Side-chain replacements in a nanobody against a TIR domain-containing protein

The target is a TIR domain-containing protein from Dikarya.

Target sequence: MSAPKGPFRLVTVNTAPDRARRLIGRVVEALKDRYTIIHEANCETIEEVGPKVEALMPDVLVGIPVVLSPFSASMWTDEQAHLIHSIARGIKPDIKTHAIPEGLQVERGPDAIVDYLCEKVPPLLDA

Starting nanobody, numbered sequentially along the chain: QVQLVESGGGLVQPGGSLRLSCAASGFAFEYHFVNWYRQVPGQGLEWVTSIVGTYYRVYADSVKGRFTVSRDNPKSTVSLQMNSLKPEDTGVYYCMALFIKEDDPAHWGQGTQVTVSS

This is the structural model for those sequences.
Amino acid sequence: MSAPKGPFRLVTVNTAPDRARRLIGRVVEALKDRYTIIHEANCETIEEVGPKVEALMPDVLVGIPVVLSPFSASMWTDEQAHLIHSIARGIKPDIKTHAIPEGLQVERGPDAIVDYLCEKVPPLLDA
Amino acid sequence: QVQLVESGGGLVQPGGSLRLSCAASGFAFEYHFVNWYRQVPGQGLEWVTSIVGTYYRVYADSVKGRFTVSRDNPKSTVSLQMNSLKPEDTGVYYCMALFIKEDDPAHWGQGTQVTVSS
């Protein structure tokens, strides 16, 4: 068996840090045979993205939406997701970024987020 | 082809003010995101502020309350008003634009020097 690839240092952007930690912990565990992924930090606001990328120079930045109510206050609009990417790219041009689609956890619940990331994160790390 | 040109830098005393401009030529109507970064010699690039669309502005904590970013679409310019300047604000200030088009690269200006010194 090959050793897992990595380590890859990952930062999340999510208004709910505890939720981000739990979701990413499940992804890390699910992918552990293939990748060593280290969840370094979470940005609670867009304003934290610049300073955290400056300090940590992570390999991957992932925007995770937060469901606050059944009427869906998905937290990252497409515009905000693109802004998060643009800020990070200015500091570290080779950073990999991904934003989870609006409404995913509303339609399919939180297990769907883990399954989605387990599908989408590997191509970011392999690139 | 899009070009960005920063202007307005210079030497100013602590507590002073400067107004930087980032002028886009060519296709200013296509870009949606303008970011300001600064670089102090011997350090990495530091994010300062971003403006997105008409009203969405975000600032690094180090400049919040002192810097104001604004947009003048008829002139295809973004301005950075810098008040209450400190020696720590010294550096080369760059604007960067990212267009909506998926495959376009980020476009950078050449930078303008800001020096805050007594």

All structures and outcomes here are computed predictions, and none has been checked by experiment.

The first step makes Asp104Glu and Ala106Asp in the nanobody's CDR3, where both original residues just graze the target's Arg89. With these in place, predicted binding falls sharply, and the starting design remains the parent sequence. No reliable complex emerges. Acids near an arginine look sensible, but position 106 may prefer a nonpolar side chain.

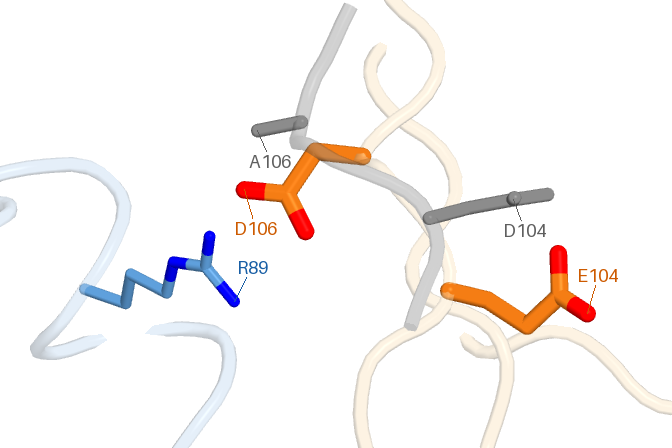
Asp104Glu and Ala106Asp beside the target's Arg89, with old side chains in gray, new ones in orange and the target in blue. Here and below, any dashes link polar atoms that lie close in one sampled model; the text follows the consensus of the predictions, so the two can differ.

Next come His32Met in CDR1 and Val58Arg in CDR2. His32 has no steady partner, while Val58 rests against the target's Ile46 and Glu47. When the pair enters the parent sequence, modelled binding declines steeply, and both are dropped. The pose becomes uncertain; perhaps arginine is too long for the valine's place, despite the nearby glutamate.

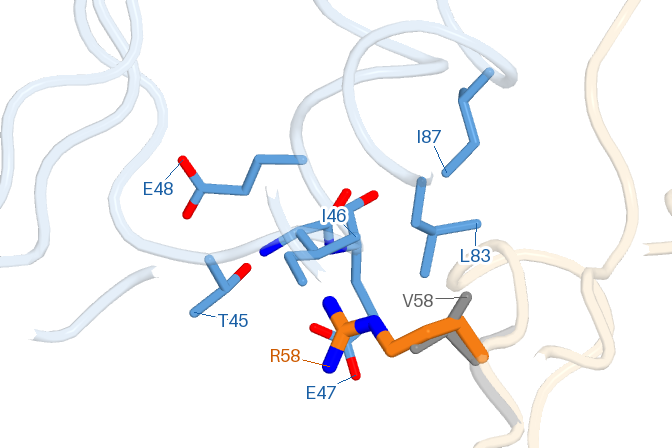
Val58Arg, overlaid on the parent pose, near the target's Ile46, Glu47 and Leu83.

Phe33Met and Leu98Tyr change a CDR1 ring lying on the target's His82 and Leu83 and a CDR3 leucine touching its Ser86. For this pair, the computed verdict is strongly unfavorable, so neither stays. There is no dependable pose to inspect, though tyrosine could crowd the target helix.

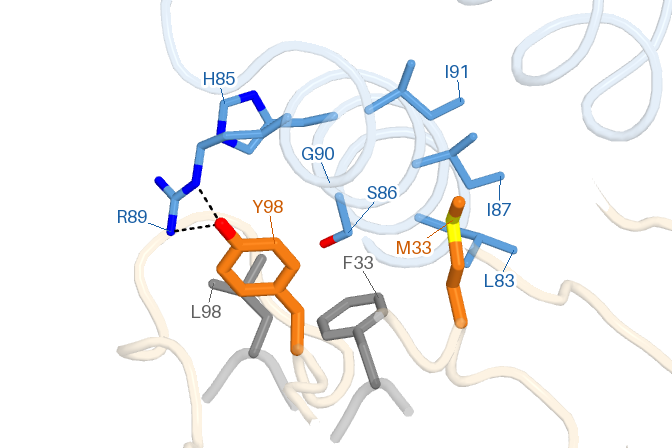
Phe33Met and Leu98Tyr with the target's Leu83, Ser86 and Arg89.

Ser50Phe and Ala106Tyr put rings at two small positions: Ser50 in CDR2 brushes the target's Leu83 and Ile87, and Ala106 its Arg89. Given these replacements, the variant is expected to bind far less well than the parent sequence and is set aside. It finds no convincing placement, possibly because one or both rings lack room.

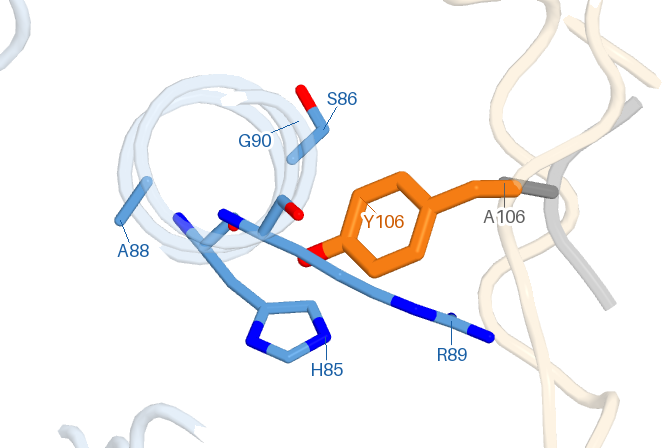
Ala106Tyr, overlaid on the parent pose, near the target's Ser86 and Arg89.

Val52Leu and Val58Phe enlarge two CDR2 valines, the first touching the target's Glu79 and Leu83, the second its Ile46 and Glu47. With both in place, predicted binding drops a long way, and the valines stay. The complex is poorly defined. Since both positions remain hydrophobic, size or shape is the likelier problem.

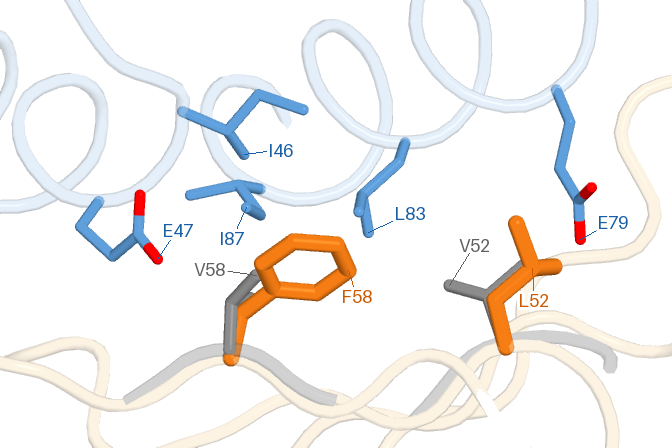
Val52Leu and Val58Phe, overlaid on the parent pose, with the target's Ile46, Glu47, Glu79 and Leu83.

Phe33Ser and Val58Ala shrink the side chains covering the target's His82 and Leu83 and its Ile46 and Glu47, respectively. When they are introduced, computed binding declines severely, and they are discarded. No trustworthy pose remains, plausibly because too much nonpolar surface has gone.

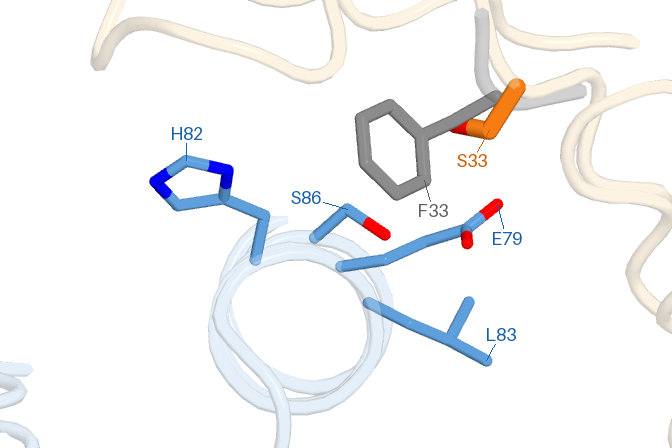
Phe33Ser, overlaid on the parent pose, facing the target's His82 and Leu83.

Asn35Ser and Tyr56His alter two polar contacts. Asn35 in CDR1 hydrogen-bonds to the side chain and backbone of the target's Ser86; Tyr56 in CDR2 bonds to the target's Gln80 and lies against it, Ile46 and Leu83. Here the predicted verdict is heavily unfavorable, leaving the parent sequence unchanged. The new contacts cannot be trusted, but the shorter side chains may not reach their partners.

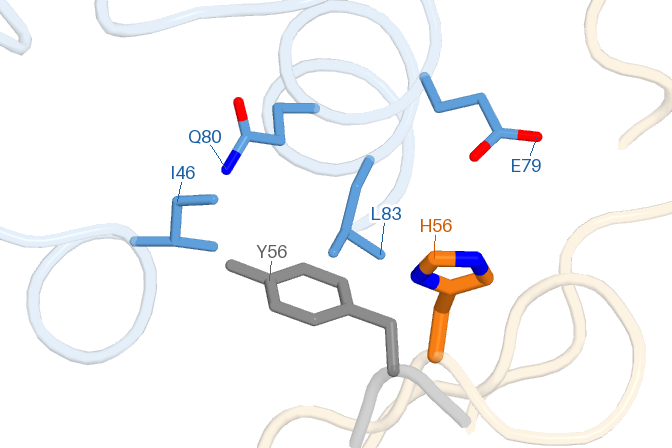
Tyr56His among the target's Ile46, Glu79, Gln80 and Leu83.

Phe33Trp and Val52Tyr enlarge two residues that share the target's Leu83, the first also touching its His82 and the second its Glu79. Given these replacements, the variant is expected to fall far short of the parent sequence, and neither is kept. The nanobody no longer docks convincingly, perhaps because two bigger rings compete for the same stretch of helix.

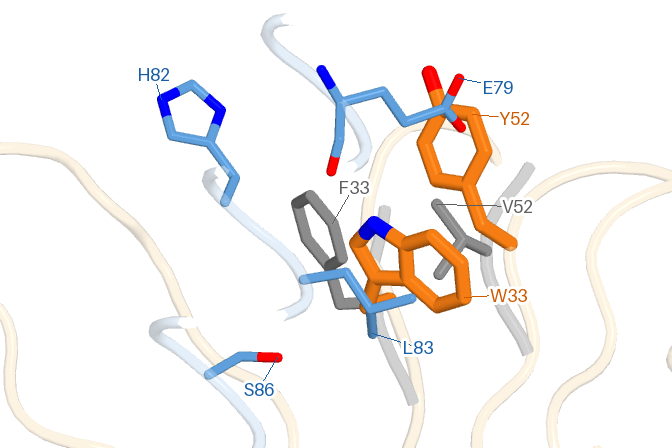
Phe33Trp and Val52Tyr, overlaid on the parent pose, with the target's Glu79, His82 and Leu83.

Back in CDR3, Leu98Ile and Ala106Leu replace the residue on the target's Ser86 and the one grazing its Arg89. With this pair in place, predicted binding stays about level, and it is not adopted. Ile98 still touches the target's Ser86, and Leu106 now leans on its Arg89. The nanobody's Asn35 loses its bond to the Ser86 backbone, while its Glu46 no longer sits close to the target's like-charged Glu54. These gains and losses may cancel.

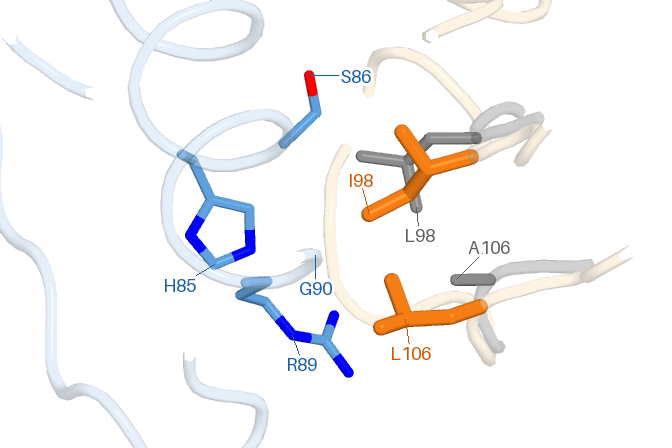
Leu98Ile and Ala106Leu beside the target's Ser86 and Arg89.

Tyr59Pro in CDR2 and Pro105Leu in CDR3 replace residues that only skim the target's Glu47 and Arg89, respectively. When they enter the parent sequence, modelled binding declines markedly, and both are rejected. The pose is too uncertain for contacts to explain this. Proline restricts the backbone, so adding one and removing another may reshape the binding loops.

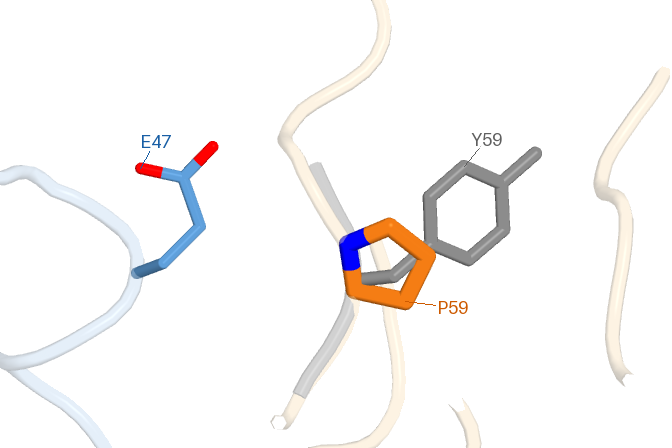
Tyr59Pro, overlaid on the parent pose, near the target's Glu47.

Phe33Tyr adds a hydroxyl to the ring on the target's His82 and Leu83, and Glu102Tyr replaces a CDR3 acid with no consistent partner. The computed verdict is favorable, and this variant becomes the parent sequence. Tyr33 keeps both contacts and hydrogen-bonds to the target's His82, while Tyr102 settles against that histidine and the target's His85. The nanobody's His32 gains a bond to the target's Glu79. In the framework, Glu46 is no longer near the target's Glu54, and Trp47 leaves the target's Pro51. Fuller coverage of His82 is a plausible reason, though the two replacements cannot be separated.

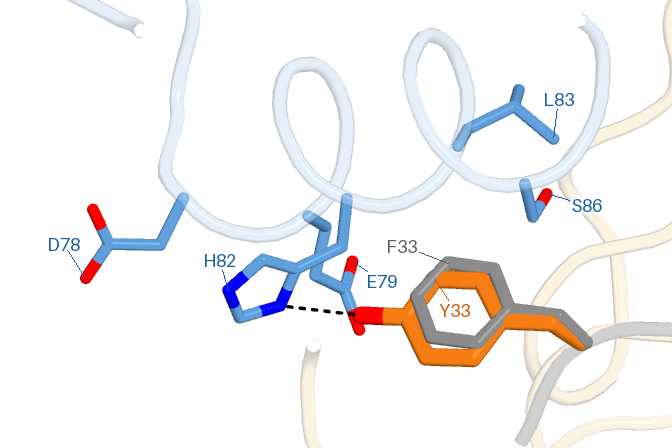
Phe33Tyr with the target's Glu79, His82 and Leu83.

Val58Phe is now paired with Asp103Gly. In this parent sequence Val58 lies on the target's Glu47, and Asp103 in CDR3 makes no lasting contact. Given the pair, the variant is expected to bind much more weakly and is dropped. No credible complex forms. Glycine could loosen the loop, but phenylalanine at 58 has now accompanied two large losses, which suggests limited room there.

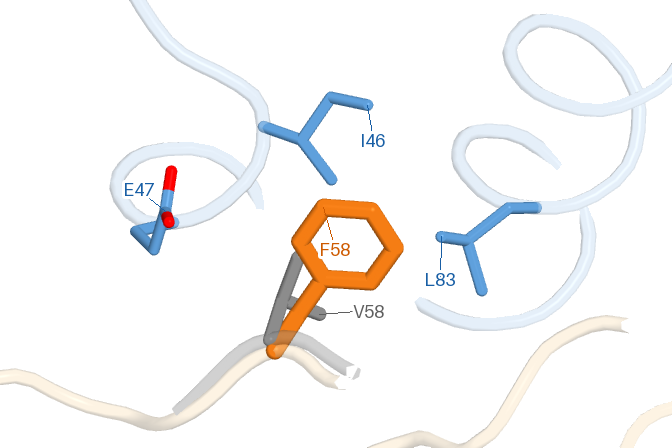
Val58Phe, overlaid on the parent pose, against the target's Ile46, Glu47 and Leu83.

Tyr33Ile and Leu98Ile introduce two beta-branched side chains. Tyr33 bonds to the target's His82 and covers it and Leu83, while Leu98 touches its Ser86. With both in place, predicted binding rises, and they join Tyr102 in the parent sequence. Ile33 spans the target's His82, Leu83 and Ser86, and Ile98 shifts to its Arg89. The nanobody's Ile100 gains a backbone hydrogen bond to the target's His82, Tyr56 gains contact with the target's Gln80, and His32 loses its bond to the target's Glu79. The hydroxyl at 33 thus seems dispensable, and a compact branch may fit the helix better. Leu98Ile appeared earlier in a neutral pair, which hints at position 33 without isolating it.

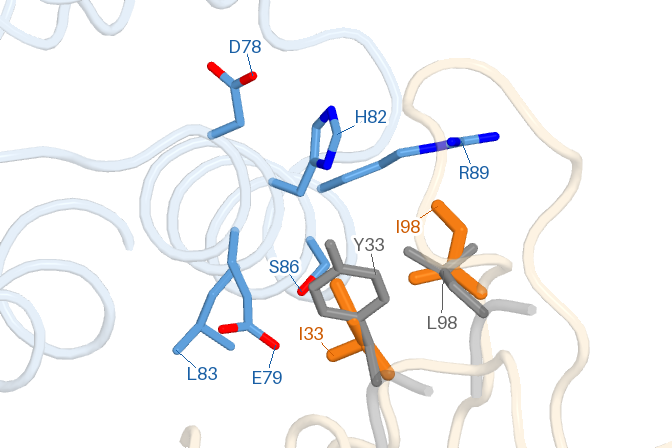
Tyr33Ile and Leu98Ile along the target's His82, Leu83, Ser86 and Arg89.

Asn35Gly and Tyr102Lys replace the amide bonded to the target's Ser86 and a ring that now only brushes its His82 and His85. When they are introduced, computed binding falls steeply, so the parent sequence stands. The resulting pose is unreliable. Glycine cannot supply the side-chain bond, and serine here also accompanied a large loss, so Asn35 probably matters, although the lysine may contribute.

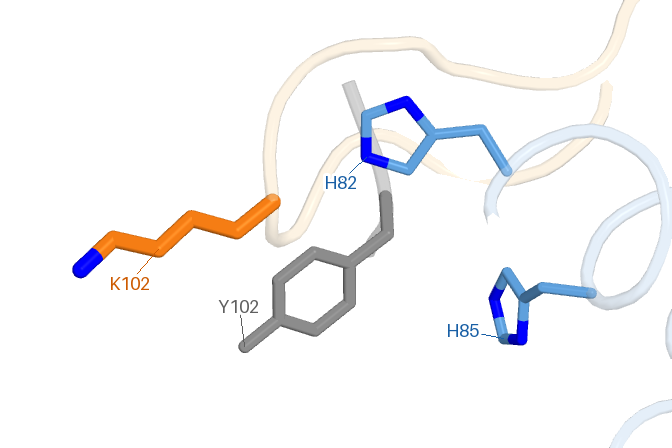
Tyr102Lys, overlaid on the parent pose, beside the target's His82 and His85.

Tyr56Phe takes the hydroxyl from a residue that bonds to the target's Gln80 and rests on it and Leu83, while Ala106Ile extends the side chain grazing its Arg89. For this pair, the predicted verdict is favorable, and both are kept. Phe56 lies against the target's Ile46 and Leu83, and Ile106 against its Arg89. The nanobody's Val58 loses a contact with the target's Leu83, and Ile100 its backbone bond to the target's His82. Added nonpolar contact may outweigh the lost hydrogen bonds, though either replacement could be responsible.

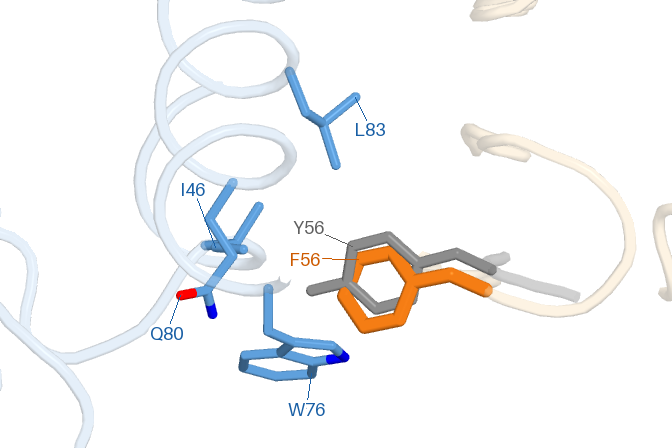
Tyr56Phe among the target's Ile46, Trp76, Gln80 and Leu83.

The best design carries Phe33Ile, Tyr56Phe, Leu98Ile, Glu102Tyr and Ala106Ile. It is predicted to bind far better than the starting nanobody, with a confidently modelled interface.

Final sequence: QVQLVESGGGLVQPGGSLRLSCAASGFAFEYHIVNWYRQVPGQGLEWVTSIVGTYFRVYADSVKGRFTVSRDNPKSTVSLQMNSLKPEDTGVYYCMAIFIKYDDPIHWGQGTQVTVSS

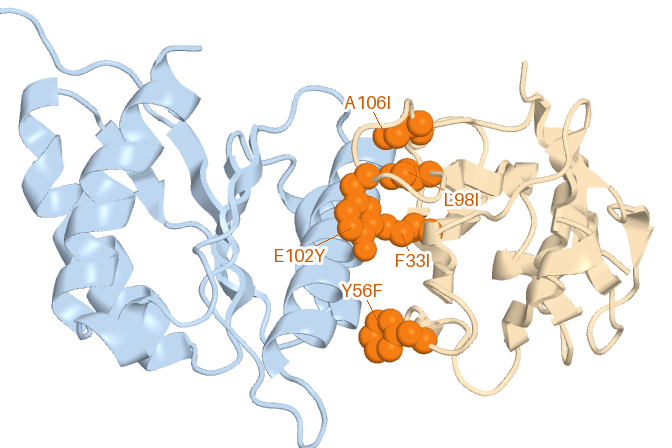
The whole final complex, with the target in pale blue, the nanobody in pale orange and the side chains that differ from the start as orange spheres.

On this helical surface, the predictions favor closely fitted, mostly nonpolar side chains. The target's Leu83 is central, covered by the nanobody's Ile33, Val52 and Phe56, while Val58 rests on the target's Ile46 and Glu47. CDR3 offers a tyrosine at 102 to the target's His82 and an aliphatic branch at 106 to its Arg89. The polar anchors are retained from the start: Asn35 bonds to the target's Ser86, framework Tyr37 to the backbone of the target's Ser86 and Ile87, and the backbone of framework Trp47 to the target's Glu54. These two framework rings and Trp108 also supply packing, though none was varied.

The predictions argue for keeping the valines at 52 and 58 and the asparagine at 35. They disfavor variants with rings at 50, 98 or 106, an acid at 106, or the proline changes at 59 and 105. Because every step changed two residues, these are inferences from pairs, and the most consistent is at position 58, where larger, smaller and charged replacements all accompany much weaker predicted binding.